# Editing an antibody Fv against a PemK/MazF family toxin

The target is a type II toxin-antitoxin system PemK/MazF family toxin from Bacillales.

Target sequence: MSKYSIGEIYDVEVEFDERDGRAKTRPVVIIDVKNGDPIVVLVAALTGQGPKNPPTFFDQYKVALKDWKQAGLKKESFVKSSKTYTFDASSLRTYRGTLSEEDLLMVISNVSNNAESFKLSN

Starting Fv, numbered sequentially along each chain: VH: QVQLVQSGGGLVKPGGSLRLSCAASGFTDDESIMSWIRQAPGKGLEWVSDIDLLMGAIEYADFVKGRLTISRDNVKNSMYLHMNSLRVEDTAVYYCARLSNDREVWGQGTLVTVSA VL: EIVMTQSPGTLSLSPGETATLSCRASQMINGKDLAWYQQRRGQAPRLLIFGASNRFTDTPDRFRGSGSGTDFILTISRLEPEDFAVYYCQYYNQSYSTFGQGTKLEIK

All structures and binding effects described here come from computation, not experiment.

## Heavy I33L/L53T and light Y91V

Heavy I33L/L53T with light Y91V was predicted to boost binding and became the current lead. In CDR-H1, leucine only grazed target F58, where isoleucine had packed. Heavy T53 gave up faint contacts with target F16 and E18, and light position 91 made no lasting contact before or after. Heavy E31 also lost its salt bridge to target K62, so the contacts did not explain the gain.

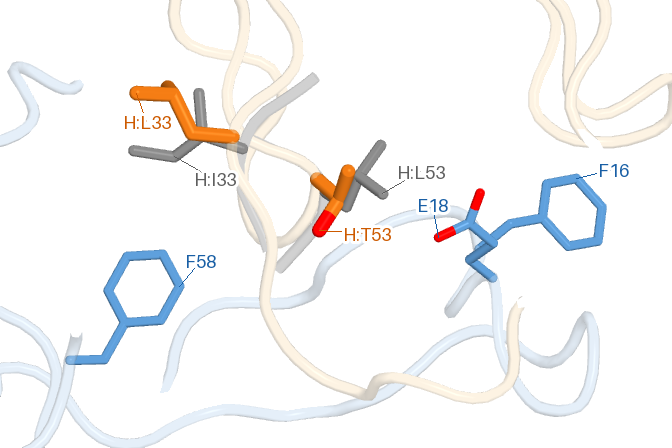
Heavy I33L/L53T with target F16, E18 and F58, showing old side chains in gray, new ones in orange and target residues in blue. Dashes in these pictures mark polar contacts in a single prediction; the text counts only contacts that most of the models share.

## Heavy E31W/L54N and light G51L

Predicted affinity was higher with heavy E31W/L54N and light G51L, and all were carried forward. In CDR-H1, tryptophan traded a salt bridge to target K80 for broad contact with target F58, Y61, K62, F78 and K80. Aromatic rings and lysine's long hydrocarbon stem plausibly suit an indole. In CDR-H2, asparagine kept leucine's contact with target L42 and added a hydrogen bond to K80, while light L51 rested against target Q60.

The Fv also shifted: light K32 and D33 lost hydrogen bonds around target Q60 and Y61, and light I2, I29 and N30 reached target S117 and F118. No single edit could be credited.

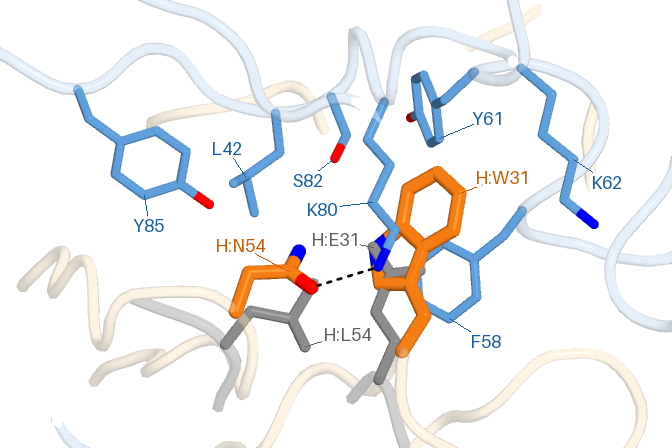
Heavy E31W/L54N with target L42, F58, Y61, K62 and K80.

## Heavy N54Q and light N30T

Heavy N54Q with light N30T was predicted to be neutral, leaving the current lead in place. The longer amide still touched target L42 and hydrogen-bonded to K80. In CDR-L1, threonine preserved the backbone-to-backbone bond with target S117. These conserved interactions probably explained the tolerance.

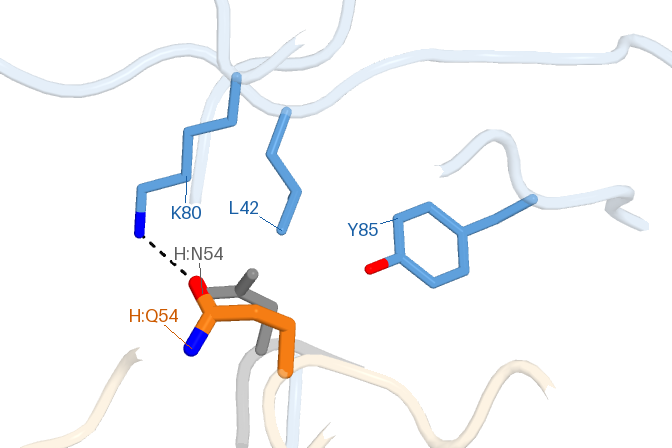
Heavy N54Q beside target L42, K80 and Y85.

## Heavy W31F/R98H/L99A

Heavy W31F/R98H/L99A was predicted to diminish binding sharply and was discarded. The complex could not be modelled reliably, so only the old contacts offered clues. Phenylalanine shrank the ring against target F58 and Y61. In CDR-H3, shorter, mostly uncharged histidine was unlikely to keep arginine's salt bridge to target E18, and alanine lacked leucine's reach toward target F57.

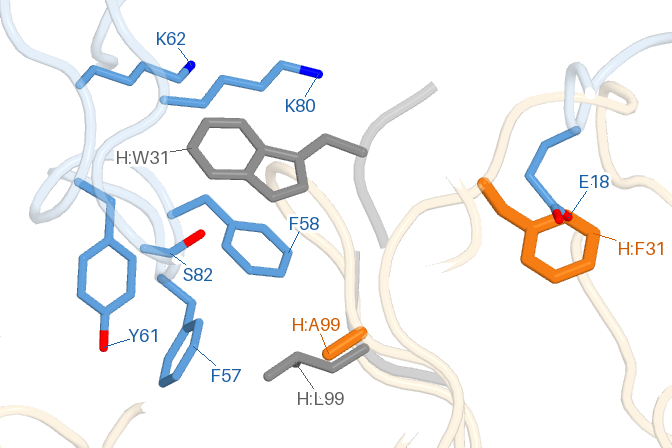
Heavy W31F/L99A, overlaid on the earlier design's pose, with target F57, F58, Y61 and K80.

## Heavy S32T/D52F and light N30S

Heavy S32T/D52F with light N30S was predicted to be strongly deleterious and was dropped. Its placement was uncertain. In CDR-H2, phenylalanine could not reproduce aspartate's hydrogen bond to target Y85, a plausible cause. The other edits were milder, at residues that had brushed target F58 (heavy S32) and bonded through the backbone to target S117 (light N30).

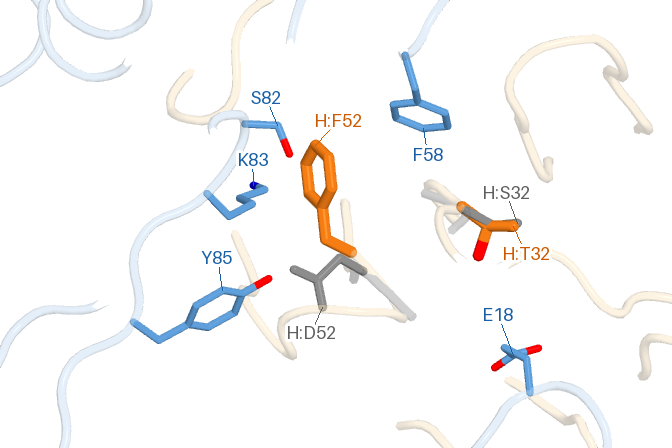
Heavy D52F/S32T, overlaid on the earlier design's pose, with target F58, K83 and Y85.

## Heavy W31I and light N30S

With heavy W31I and light N30S, predicted affinity was much lower, and the current lead stayed. No dependable complex emerged. Isoleucine is hydrophobic but probably too small to cover tryptophan's patch around target F58 and Y61, although light S30 may have contributed.

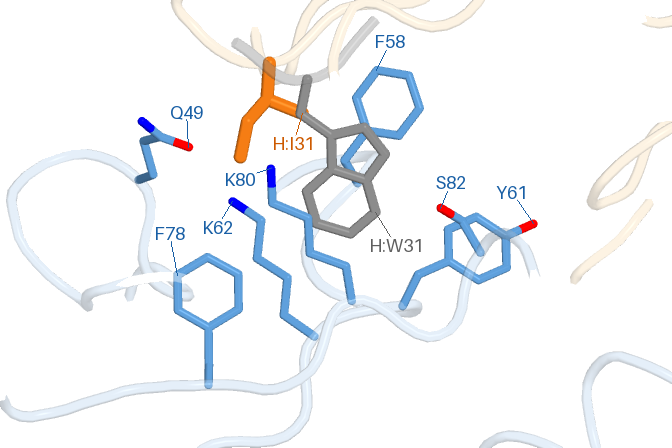
Heavy W31I among target F58, Y61, K62, F78 and K80.

## Heavy D52V and light D33H/L51W

Heavy D52V with light D33H/L51W was predicted to diminish binding greatly and was not kept. Valine lost the hydrogen bond to target Y85. In CDR-L1, histidine exchanged aspartate's bond to target S117 for one to N114, while light W51 touched target P55 and Q60. The Fv shifted, separating heavy W31 from target Y61 and K62, and heavy N54 from target L42. The new light-chain contacts apparently could not compensate.

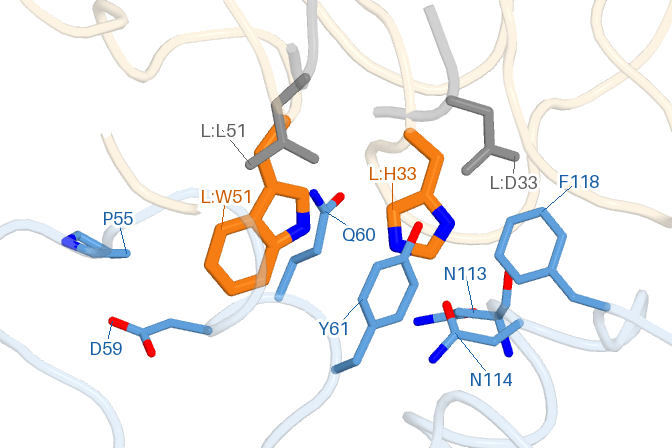
Light D33H/L51W with target P55, Q60, Y61 and N114.

## Heavy D29G/L99F and light D33L

Predicted affinity was far lower for heavy D29G/L99F with light D33L, which was set aside. Its binding mode was unresolved. Light L33 could not form aspartate's hydrogen bond to target S117, and heavy F99 may have crowded target F57. Glycine could have loosened CDR-H1, where heavy D29 had skimmed target E18.

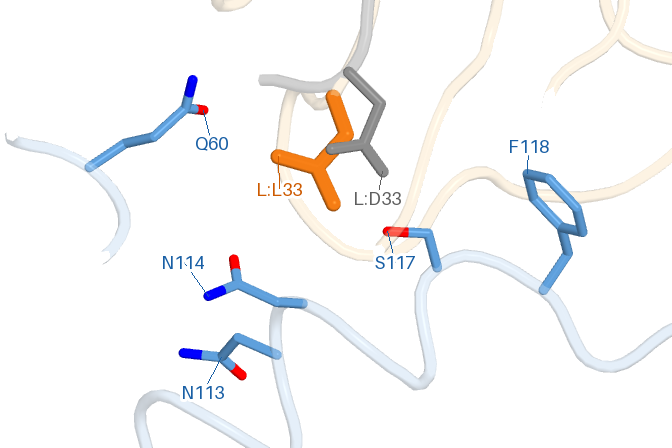
Light D33L near target Q60, N114, S117 and F118.

## Heavy D30N/G56K and light F56R

Heavy D30N/G56K with light F56R was predicted to be highly deleterious and was rejected. No reliable arrangement was found. The original residues had made only slight contacts: heavy D30 with target R19, R26 and K80, heavy G56 with target F16, and light F56 with target F57. Every edit made the Fv more positive, perhaps unfavorably near those basic target residues.

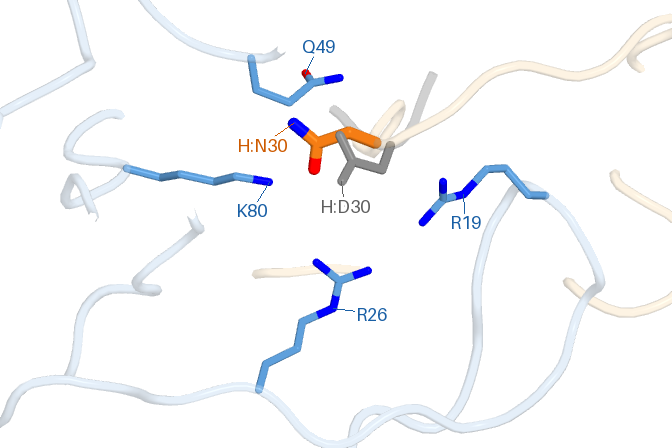
Heavy D30N, overlaid on the earlier design's pose, with target R19, R26 and K80.

## Heavy D30T and light F50D/Q94D

Heavy D30T with light F50D/Q94D was predicted to diminish binding severely and was abandoned. The modelled placement was doubtful. In the framework, light D50 put a charge where a ring had lain against target T56 and F57. In CDR-L3, shorter aspartate may have lost glutamine's contacts with target S82 and N114. Heavy T30 again removed an acid near basic target residues.

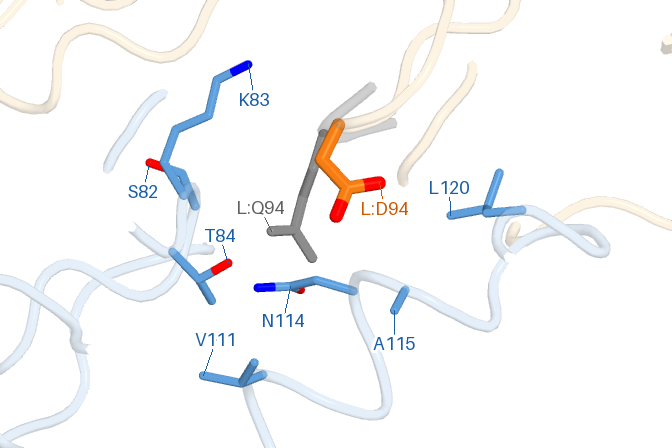
Light Q94D, overlaid on the earlier design's pose, with target S82, K83 and N114.

## Light F50Y/V91Y/N93F

For light F50Y/V91Y/N93F, predicted affinity was much lower, so the current lead held. The complex was too uncertain to interpret. Light V91 and N93 in CDR-L3 had both touched target F118, and larger rings may have overfilled that space. Light Y50 also added a hydroxyl beside target T56 and F57.

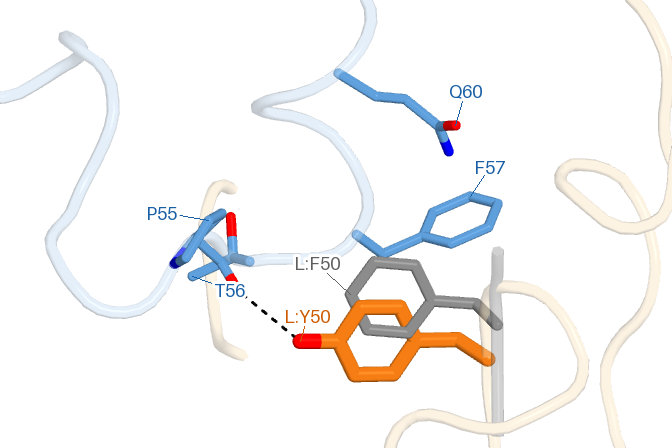
Light F50Y beside target P55, T56, F57 and Q60.

## Heavy W31V/S100L and light S95M

Heavy W31V/S100L with light S95M was predicted to be very deleterious and went no further. It had no trustworthy structure. Valine, like the other smaller replacements for tryptophan, probably left its patch underfilled. Heavy L100 added bulk near target F58, whereas light S95 had made no stable target contact.

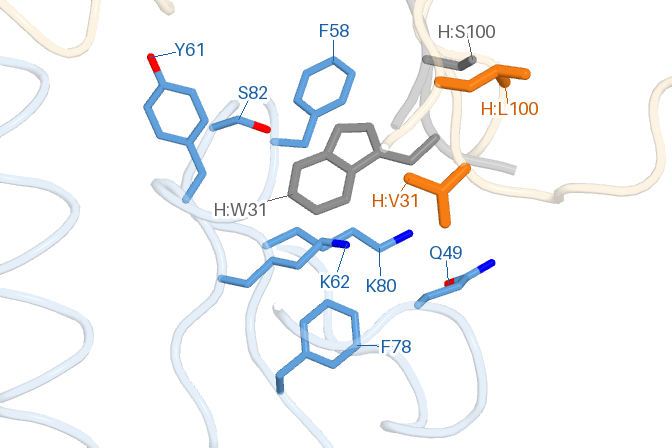
Heavy W31V/S100L with target F58, Y61, K62 and K80.

## Heavy E59I and light M28V

Heavy E59I with light M28V was predicted to diminish binding greatly and was not retained. The Fv could not be placed with confidence. Isoleucine removed a CDR-H2 acid near target K83, and valine shortened a CDR-L1 side chain near target S117 and F118. Such marginal contacts did not readily explain so large a loss.

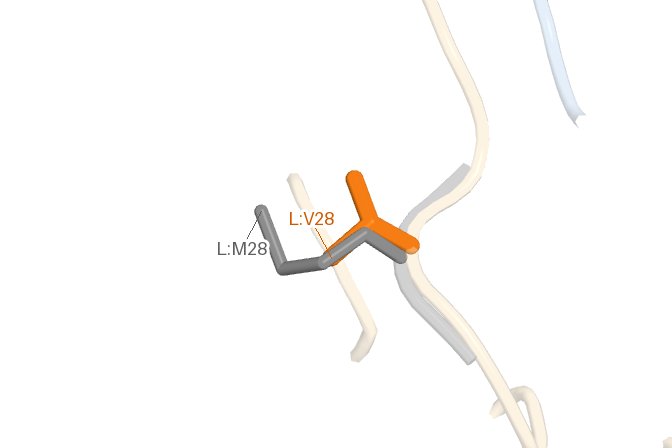
Light M28V, overlaid on the earlier design's pose, with no target residue close enough to draw.

## Light N54Y/V91A

Light N54Y/V91A was predicted to be beneficial, and this variant became the current lead. In CDR-L2, asparagine had only grazed target P55, whereas tyrosine lay against both P54 and P55. Aromatic rings stack well on proline, which may have helped. Light A91 kept contact with target F118, and heavy D52 and A57 gained contact with target K83. The edits' contributions were not separated.

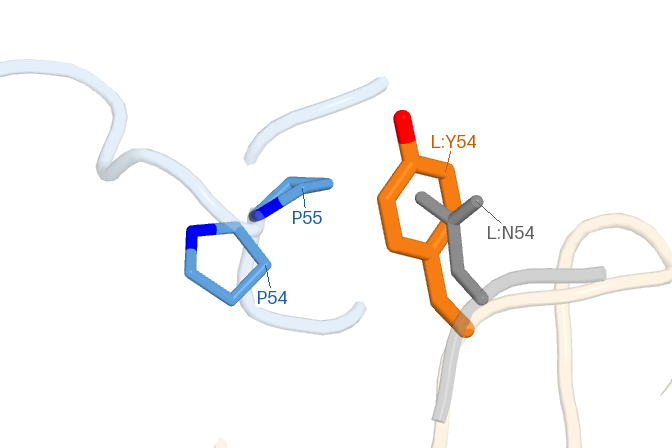
Light N54Y with target P54 and P55.

## Light F50Y/Q94E

Predicted affinity was far lower with light F50Y/Q94E, and neither edit was adopted. Tyrosine kept phenylalanine's contacts and added a hydrogen bond to the backbone of target P55. Glutamate kept the backbone bond to target K83 but left N114 and A115. Target K83 also switched its salt bridge from heavy D50 to heavy E59 and lost contact with heavy D52. These disruptions may have outweighed the added bond.

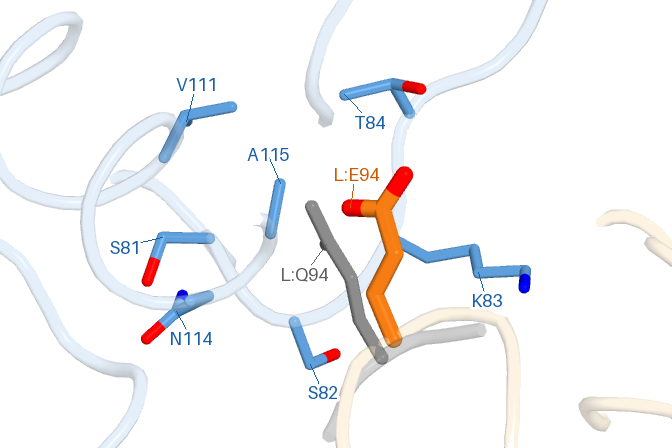
Light Q94E with target K83, N114 and A115.

## What this target wants from a binder

The best design carried heavy E31W/I33L/L53T/L54N and light G51L/N54Y/Y91A. Its modelled interface was confident, and its predicted affinity was far higher than the starting Fv's.

Final sequence: VH: QVQLVQSGGGLVKPGGSLRLSCAASGFTDDWSLMSWIRQAPGKGLEWVSDIDTNMGAIEYADFVKGRLTISRDNVKNSMYLHMNSLRVEDTAVYYCARLSNDREVWGQGTLVTVSA VL: EIVMTQSPGTLSLSPGETATLSCRASQMINGKDLAWYQQRRGQAPRLLIFLASYRFTDTPDRFRGSGSGTDFILTISRLEPEDFAVYYCQAYNQSYSTFGQGTKLEIK

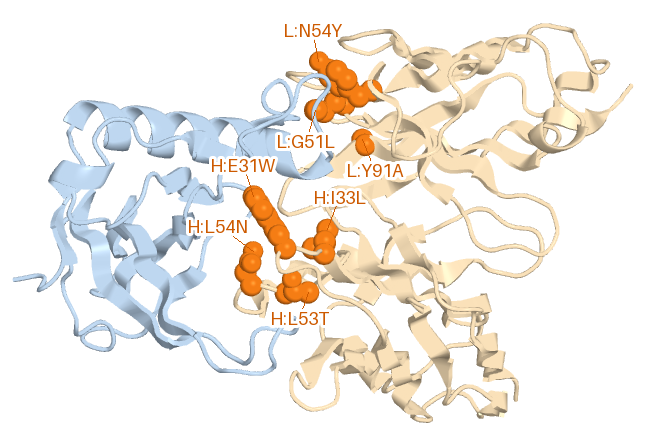
The whole final complex, with the target pale blue, the binder pale orange and side chains that differ from the start as orange spheres.

The predictions favored broad ring contacts: heavy W31 against target F58, Y61, K62 and K80, and light Y54 against target P54 and P55. Heavy L99 and light F50 and Y92 surrounded target F57, heavy M55 met target V14, L42, Y85 and F87, and a small residue at light 91 suited target F118.

They also favored matched polar partners: an amide at heavy 54 for target K80, heavy D52 for target Y85, and light D33 for target S117. Backbone bonds joined heavy N101 to target F57 and light N30 to target S117. Salt bridges linked heavy D30 and D50 to target R19 and K83, and heavy R72 and R98 to target E18.

The predictions argued against shrinking heavy W31, making heavy D52 or light D33 nonpolar, neutralizing heavy D30, replacing heavy L99 or light F50, and putting an acid at light 94. Each of those edits came with others, so these cautions remain inferences.